# Reading a small binder's interface, one substitution at a time

The target is a DUF2190 family protein from Alphaproteobacteria, possibly a single domain of it: MKNFVQPGNYVTVTAPAGGITSGDGVLVGHLFGVATTTAKEGEECEIATNGVYDLAKDTGEALTAGAPVYWNASAGEVTTTATDNLRIGTALLAAATAATTGRVLITGHAI

The binder is a 79-residue minibinder, which starts out as: SAAEARAMAALKTVFEIVRREIRRLAREGVPVSLVTRDDLRAMLERERQRARDGGASDAMFEKYSEEFVDSLHETLRRQ

The predicted pose of the binder on its target:
């Protein structure tokens, strides 16, 4: 099949302004992933497009298991607030309101 | 309510002050995996009046601080 390129579990993006640290959520348009490498602004960086990750969370919002999870790009955090944020996955586990992370199953698509 | 939202915002500011201090320590080479729960509680206690000034009750402060400590400490231990 001559149009196959790669499986898509990991894709390469250009690190945005400020760079990327391994484990960060990264949003490029409607592509969302978790950085597997650390990269300076303008360097290539690999991101994972699927899996379960502990991502930084707004410390004012509890998660319930199975809840939709959105990305607050300006804060670099997951949020339950859909307004102005794209959905990036689903909470695998509950997280207390002031918890600093949430355990999220990501979709690779931001919608 | 507006009062509840203001109190939660004050607590989030307190948590951000502590998170910033931890990030500073990490940048300076301090092994943050060794920061204890009691170390975190002490950092939060220094900010209790800030939370009060923003309308958070002591009960709110204590409850949400323990949630924050449990979560942050687990994250730091994995470092």
């Amino acid at each position: 099949m001559k149009n196959f390129v790669q499986p898509g579990n990991y894709v390469t993006v250009t690190a945005p302004a400020g760079g990327i640290t391994s484990g960060d959520g990264v949003l490029v348009g409607h592509l969302f992933g978790v950085a597997t490498t650390t990269a300076k602004e303008g360097e290539e960086c690999e991101i994972a497009t699927n899996g379960v990750y502990d991502l930084a969370k707004d410390t004012g919002e509890a998660l319930t298991a199975g809840a939709p999870v959105y990305w607050n790009a300006s804060a670099g955090e997951v949020t339950t607030t859909a307004t102005d944020n794209l959905r990036i996955g689903t909470a695998l586990l509950a997280a207390a309101t002031a918890a600093t992370t949430g355990r999220v199953l990501i979709t690779g698509h931001a919608i | 309510s507006a009062a509840e939202a203001r109190a939660m915002a004050a607590l989030k500011t307190v948590f951000e002050i502590v998170r910033r201090e931890i990030r500073r320590l990490a940048r300076e080479g301090v092994p943050v995996s060794l920061v204890t729960r009691d170390d975190l509680r002490a950092m939060l206690e220094r900010e209790r009046q800030r939370a009060r000034d923003g309308g958070a009750s002591d009960a709110m402060f204590e409850k949400y601080s323990e949630e924050f400590v449990d979560s942050l400490h687990e994250t730091l231990r994995r470092q």

The site on the target is a run of small loop residues, Ala96 to Thr100, flanked by a second loop, Asp58 to Gly60, and by strand residues that include Asp54, Glu77, Thr101 and Arg103. It is mostly small and neutral, with acidic residues around it.

The starting binder meets it with two helices. From helix 1, Met8 rests on Gly60, Lys12 pairs with Asp58 and covers Thr59, Phe15 sits against Ala98, and Arg19 pairs with Glu77. From helix 3, Tyr64, Glu67, Phe68 and Ser71 cover the 96–100 loop, while Arg78 pairs with Asp54 and lies near the like-charged Arg103.

Both the structures and the verdicts below are computed: a structure prediction model judges each variant, and nothing has been measured in a lab. Each step changes the best design so far, called the template.

## 1. Phe15Gly, Phe68Pro and Ser71Arg

With Phe15Gly, Phe68Pro and Ser71Arg together, does the binder become less sticky toward the target? In the template, Phe15 packs against the target's Ala98 and Phe68 against its Thr100. Ser71 touches Ala99 and hydrogen-bonds to Thr100, through both that residue's backbone and its side chain.

Yes, it is predicted to be far less sticky, so the template stays as it was. The model finds no clear pose for the variant, leaving no new contacts to read. The trio removes two aromatic side chains and puts a proline, a poor fit for the middle of a helix, into helix 3. That probably hurts, but the step cannot say which substitution matters most.

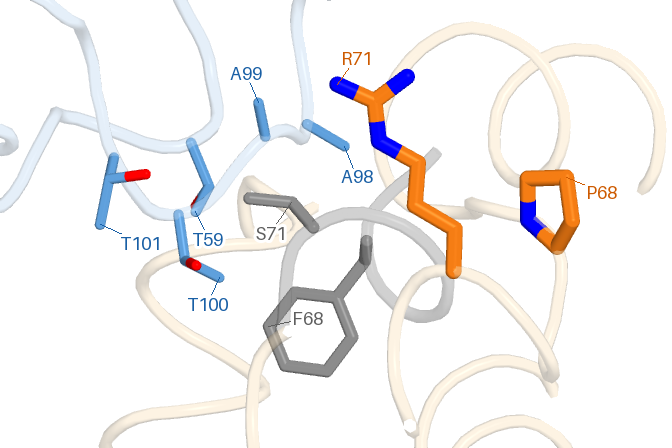
Ser71Arg and Phe68Pro laid onto the template's pose, with the old side chains gray, the new ones orange and target residues including Thr59, Ala98 and Thr100 blue. The close-ups each come from a single predicted structure, whose polar contacts are dashed; the discussion ignores those that don't recur across predictions.

## 2. Arg19Lys

Tighter or looser binding after Arg19Lys? Arg19, on helix 1, forms a salt bridge with the target's Glu77.

Tighter, by prediction, and Lys19 joins the template. The contacts do not explain why. Lysine keeps the positive charge but makes only light contact with Glu77 and Thr100, and the binder's own Glu16 now lies close to Glu77, a pairing of like charges that should not help. The gain belongs to this substitution, since it is the only one made, but its cause stays open.

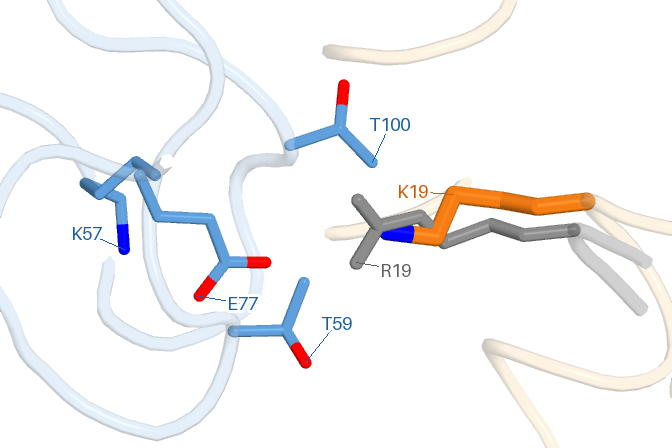
Arg19Lys near the target's Glu77 and Thr100, with Lys57 and Thr59 also drawn.

## 3. Lys19Gln, Glu67His and Phe68Tyr

Is the combination of Lys19Gln, Glu67His and Phe68Tyr a gain-of-affinity change? Lys19 lightly touches the target's Glu77 and Thr100. Glu67, on helix 3, packs on Ala96 and Ala98, and its side chain hydrogen-bonds to the backbone of Thr97 and Ala98. Phe68 packs on Thr100.

No, predicted affinity falls sharply, and the template is kept. The variant's pose is too uncertain to show what replaces the old contacts. Losing lysine's charge near Glu77 and glutamate's hydrogen bonds to the loop may both contribute, though the three substitutions cannot be separated here.

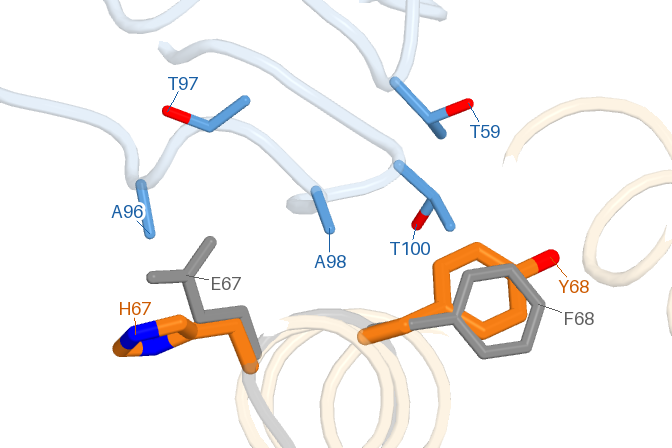
Glu67His and Phe68Tyr laid onto the template's pose, beside the target's Ala96, Thr97, Ala98 and Thr100.

## 4. Leu34Arg

With the Leu34Arg variant, does the binder become less sticky toward the target? Leu34 sits in a loop of the binder and has no lasting contact with the target.

Yes, the prediction is a much less sticky binder, and Leu34 stays in the template. No reliable pose emerges for the variant. Because the old residue touches nothing on the target, the interface offers no explanation. An effect on the binder's own fold is possible, but the contacts cannot confirm it.

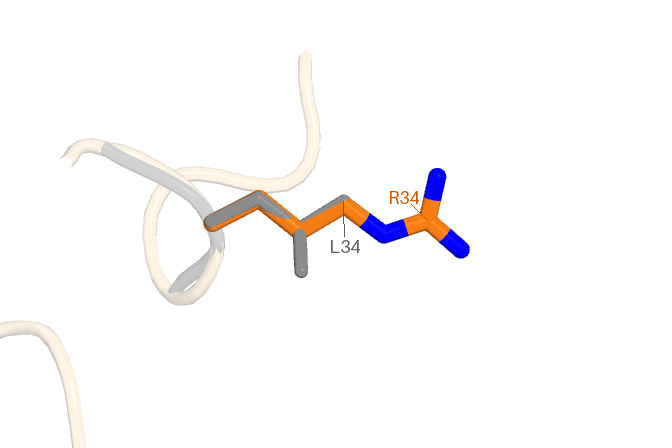
Leu34Arg laid onto the template's pose, with no target residue close enough to be drawn.

## 5. Arg20Ala

Tighter or looser binding after Arg20Ala? Arg20 is on helix 1, next to Lys19, but makes no steady contact with the target.

Neither, really: predicted binding is about the same, and the template keeps Arg20. Alanine makes no steady contact either. That fits a position outside the interface, where trimming a long charged side chain costs the binder little.

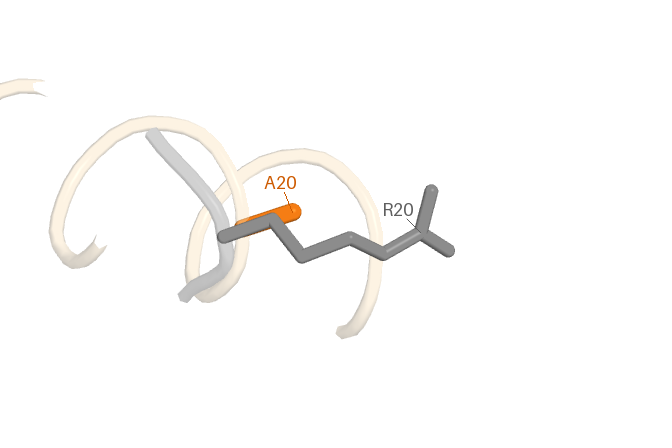
Arg20Ala on helix 1, with no target residue close enough to be drawn.

## 6. Glu67Ala

Is Glu67Ala a gain-of-affinity substitution? This is the helix 3 glutamate that packs on the target's Ala96 and Ala98 and hydrogen-bonds to the backbone of Thr97 and Ala98.

No, it is predicted to reduce affinity by a large margin, so Glu67 remains. The model has no confidence in where the variant sits. The likely reason is simple: alanine's short, nonpolar side chain cannot make the hydrogen bonds that glutamate makes. This time the substitution stands alone, so the loss can be assigned to it.

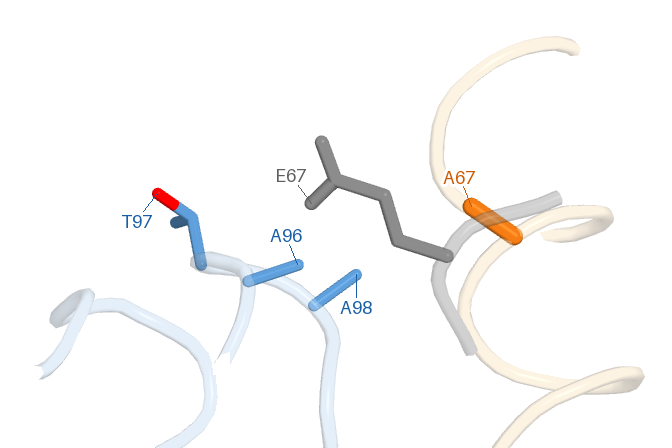
Glu67Ala facing the target's Ala96, Thr97 and Ala98.

## 7. Lys12Ser

With the Lys12Ser variant, does the binder become less sticky toward the target? Lys12, on helix 1, forms a salt bridge with the target's Asp58 and packs on Thr59.

Yes, much less sticky, according to the model, and the template holds on to Lys12. No dependable pose comes out for the serine version. Serine is short and uncharged, so it can neither pair with Asp58 as lysine does nor cover as much of Thr59, which probably accounts for the drop.

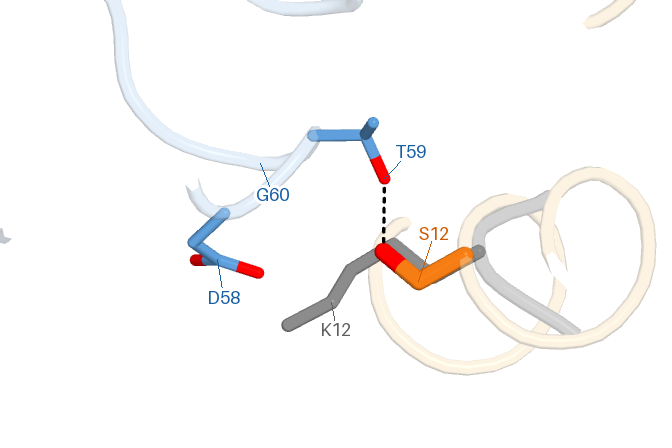
Lys12Ser beside the target's Asp58, Thr59 and Gly60.

## 8. Ser71Leu

Tighter or looser binding after Ser71Leu? Ser71 lies on helix 3, against the target's Ala99, with hydrogen bonds to the backbone and side chain of Thr100.

Looser, and by a lot in the model's estimate; the template does not change. The leucine version gets no trustworthy pose. Leucine cannot hydrogen-bond through its side chain and is bulkier than serine, so it probably gives up the link to Thr100 and crowds a close contact.

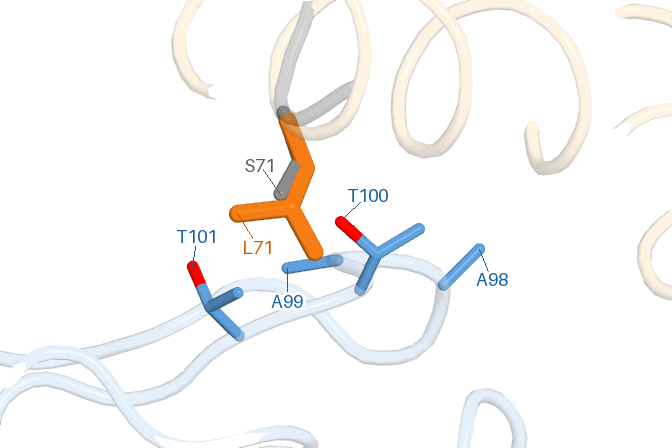
Ser71Leu laid onto the template's pose, near the target's Ala99 and Thr100, with Ala98 and Thr101 also drawn.

## 9. Arg20Ala, Leu25Met and Thr75Gln

Is the set of Arg20Ala, Leu25Met and Thr75Gln a gain-of-affinity change? Arg20 and Leu25, both on helix 1, have no steady contact with the target. Thr75, on helix 3, only grazes Thr100 and Thr101.

Yes, predicted affinity improves, and all three substitutions enter the template. Ala20 and Met25 still touch nothing steadily, while Gln75 hydrogen-bonds to Thr100 and packs on Thr101. Elsewhere, Phe68 now also reaches Thr59, and Leu72 packs on Thr100. Glutamine's longer, polar side chain suits these threonines and may drive the gain, but it was not tested alone, so the credit remains shared.

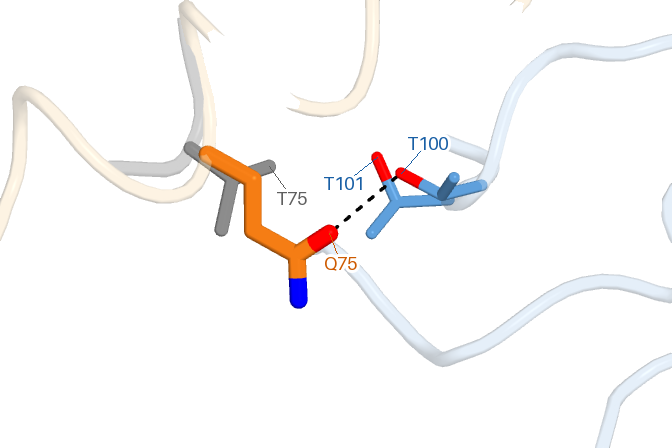
Thr75Gln at the target's Thr100 and Thr101.

## 10. Glu67Ala

With Glu67Ala made again, now in the updated template, does the binder become less sticky toward the target? Glu67 has the same partners as before: Ala96 and Ala98 by packing, and the backbone of Thr97 and Ala98 by hydrogen bonds.

Yes, far less sticky in the prediction, and glutamate stays. Once more, the variant has no clear pose. The newer contacts around Gln75 do not make up for the change, which suggests that the glutamate's hydrogen bonds to the loop matter in both versions of the binder.

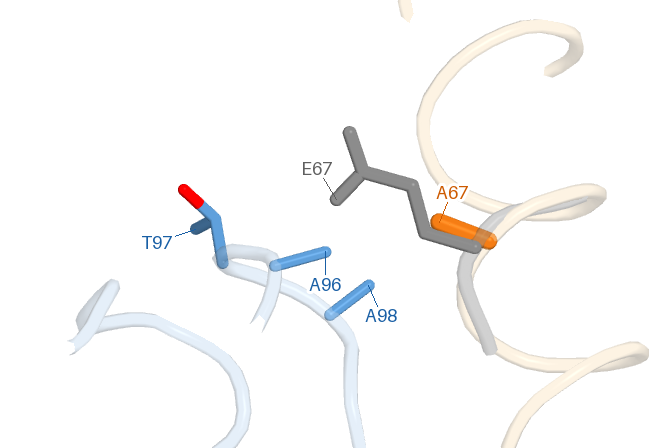
Glu67Ala in the updated template, facing the target's Ala96, Thr97 and Ala98.

## 11. Lys12Tyr, Phe15Gln and Glu67Val

Tighter or looser binding after Lys12Tyr, Phe15Gln and Glu67Val? Lys12 pairs with the target's Asp58 and packs on Gly60, Phe15 packs on Ala98, and Glu67 holds the 96–98 loop by packing and hydrogen bonds.

Much looser, the model predicts, and the template carries on without them. The pose is unresolved. Tyrosine lacks lysine's positive charge and valine cannot replace glutamate's hydrogen bonds, in keeping with the earlier single substitutions at 12 and 67. How much Phe15Gln adds is unknown.

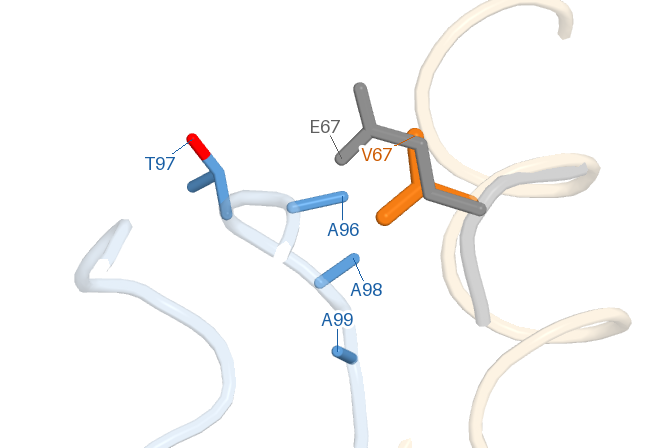
Glu67Val laid onto the template's pose, near the target's Ala96, Thr97, Ala98 and Ala99.

## 12. Tyr64Gln, Gln75Leu and Arg78Asn

Is the trio of Tyr64Gln, Gln75Leu and Arg78Asn a gain-of-affinity change? All three positions lie on helix 3. Tyr64 packs on the target's Thr97 and Ala98, Gln75 hydrogen-bonds to Thr100 and packs on Thr101, and Arg78 pairs with Asp54 while sitting near Arg103.

No, the model expects a large loss of affinity, and the template is unchanged. It offers no firm pose for the variant. An aromatic ring, a polar side chain and a positive charge all go at once. Each could plausibly matter, but nothing here ranks them.

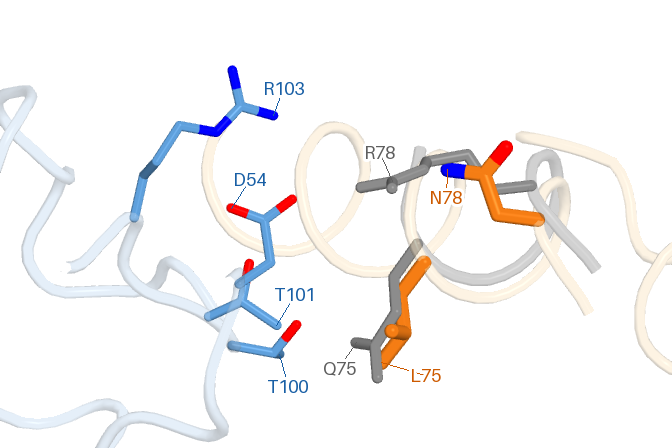
Gln75Leu and Arg78Asn near the target's Asp54, Thr100, Thr101 and Arg103.

## 13. Leu34Arg

With Leu34Arg tried in the newer template, does the binder become less sticky toward the target? Leu34 still sits in its loop, without steady contact to the target.

No, it becomes stickier by prediction, and Arg34 joins the template. The arginine has no steady target contact either, so the interface does not explain the gain. Nor does it explain why the same substitution looked so harmful in step 4. The template has since gained Ala20, Met25 and Gln75, and the effect may depend on that background.

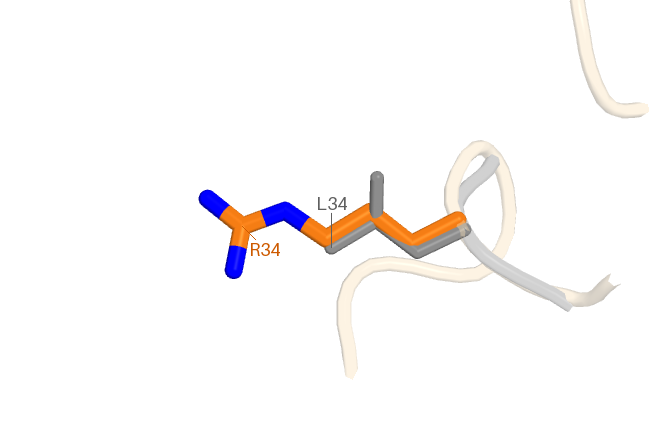
Leu34Arg in the newer template, with no target residue close enough to be drawn.

## 14. Lys12Leu

Tighter or looser binding after Lys12Leu? Lys12 forms its salt bridge with the target's Asp58 and packs on Thr59 and Gly60.

Looser, with a large predicted drop, so lysine stays. Here the model does show contacts: Leu12 still packs on Thr59, but the salt bridge is gone, and the binder's Met8 loses its hold on Gly60. Leucine offers bulk without charge, which is probably not enough beside an aspartate.

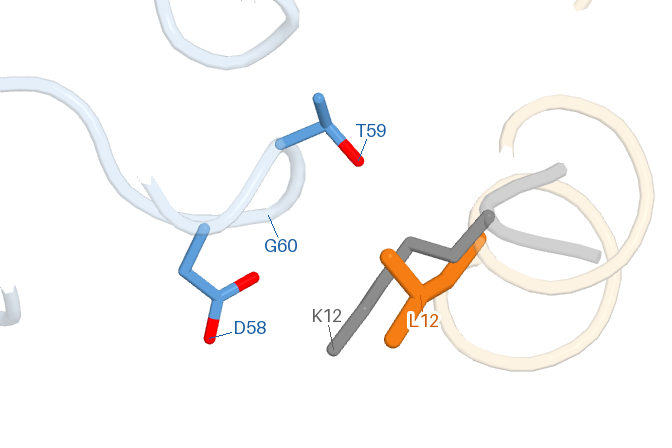
Lys12Leu beside the target's Asp58, Thr59 and Gly60.

## 15. Met8Asp, Glu67Trp and Ser71Val

Is the combination of Met8Asp, Glu67Trp and Ser71Val a gain-of-affinity change? Met8 packs on the target's Gly60 and Thr97. Glu67 and Ser71 make their usual hydrogen bonds to the 97–100 loop and pack on its alanines.

No, predicted affinity drops heavily, and the template stands. The variant has no settled pose. Valine cannot hydrogen-bond through its side chain, and tryptophan is far bulkier than glutamate and lacks its charge, so the loop probably loses polar partners. The part played by Met8Asp cannot be singled out.

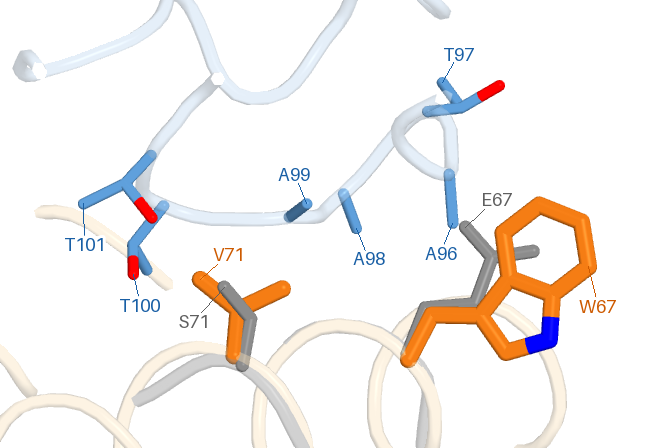
Ser71Val and Glu67Trp laid onto the template's pose, along the target's loop from Ala96 to Thr101.

## 16. Lys12Glu, Ser71Thr and Arg78Leu

With Lys12Glu, Ser71Thr and Arg78Leu together, does the binder become less sticky toward the target? Lys12 and Arg78 form salt bridges with the target's Asp58 and Asp54, and Ser71 hydrogen-bonds to Thr100 and packs on Ala99.

Yes, far less sticky, the model predicts, and none of the three is kept. Again there is no confident placement. Glutamate would put a negative charge near Asp58, and leucine removes the positive one near Asp54, so lost charge pairing is a likely cause. Threonine keeps serine's hydroxyl, and its own effect is hidden by the others.

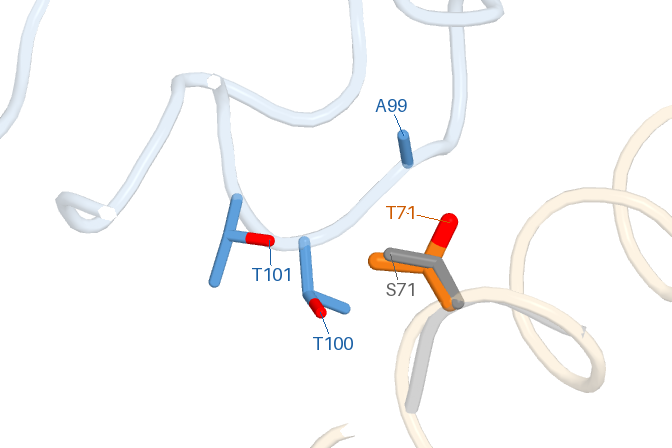
Ser71Thr laid onto the template's pose, near the target's Ala99, Thr100 and Thr101.

## 17. Arg34Ala

Tighter or looser binding after Arg34Ala? Arg34, in the binder's loop, has no steady contact with the target.

Neither, really: the prediction is about the same, and Arg34 stays in the template. Alanine touches nothing steadily either. This suggests that arginine's charge is not essential at 34, although the contacts still leave the gain in step 13 unexplained.

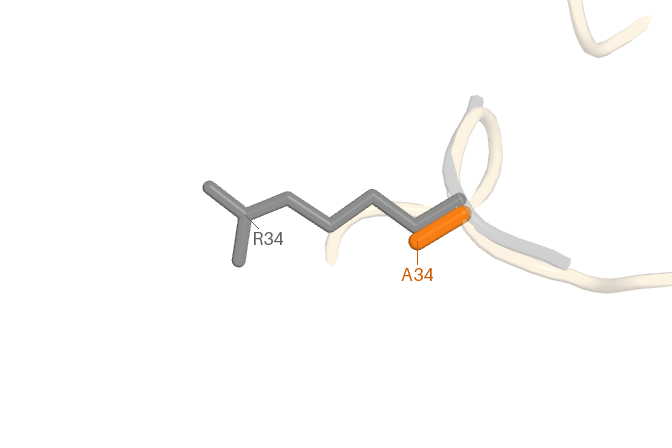
Arg34Ala in the binder's loop, with no target residue close enough to be drawn.

## The best design and what the target wants

The best design is the template from step 13, which carries Arg19Lys, Arg20Ala, Leu25Met, Leu34Arg and Thr75Gln. It is predicted to bind far more tightly than the start: SAAEARAMAALKTVFEIVKAEIRRMAREGVPVSRVTRDDLRAMLERERQRARDGGASDAMFEKYSEEFVDSLHEQLRRQ

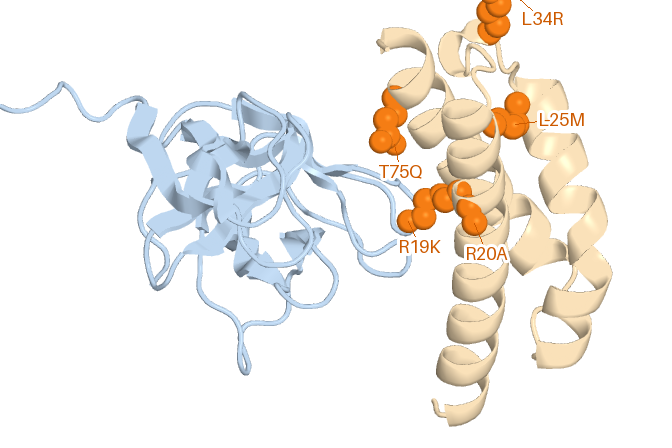
The whole final complex, with the target pale blue, the binder pale orange and the side chains that differ from the start shown as orange spheres.

The predictions favor a binder that meets this small, neutral loop with exact polar contacts and places positive charge beside the acidic residues around it.

Three positions have the clearest support, because single substitutions there bring large predicted losses. Position 12 wants lysine, to pair with Asp58: serine and leucine both fail alone, and tyrosine and glutamate fare no better in company. Position 67 wants glutamate, to hydrogen-bond to the backbone of Thr97 and Ala98: alanine fails twice. Position 71 wants a small side chain that can hydrogen-bond to Thr100: serine serves, leucine does not, and threonine remains unresolved.

At position 19, lysine is preferred to arginine, for reasons the contacts do not show. Glutamine at 75 looks promising against Thr100 and Thr101, though it was only ever tested in groups. The same caution applies to Met8, Phe15, Tyr64, Phe68 and Arg78: their contacts argue for keeping them, but no single substitution proves it.

What to avoid, then, is trading the polar side chains at 67 and 71 for nonpolar ones, or removing the positive charge at 12. Positions 20 and 34 lie off the interface. Alanine at 20 is tolerated, while 34 depends on context and is best retested whenever the rest of the design changes.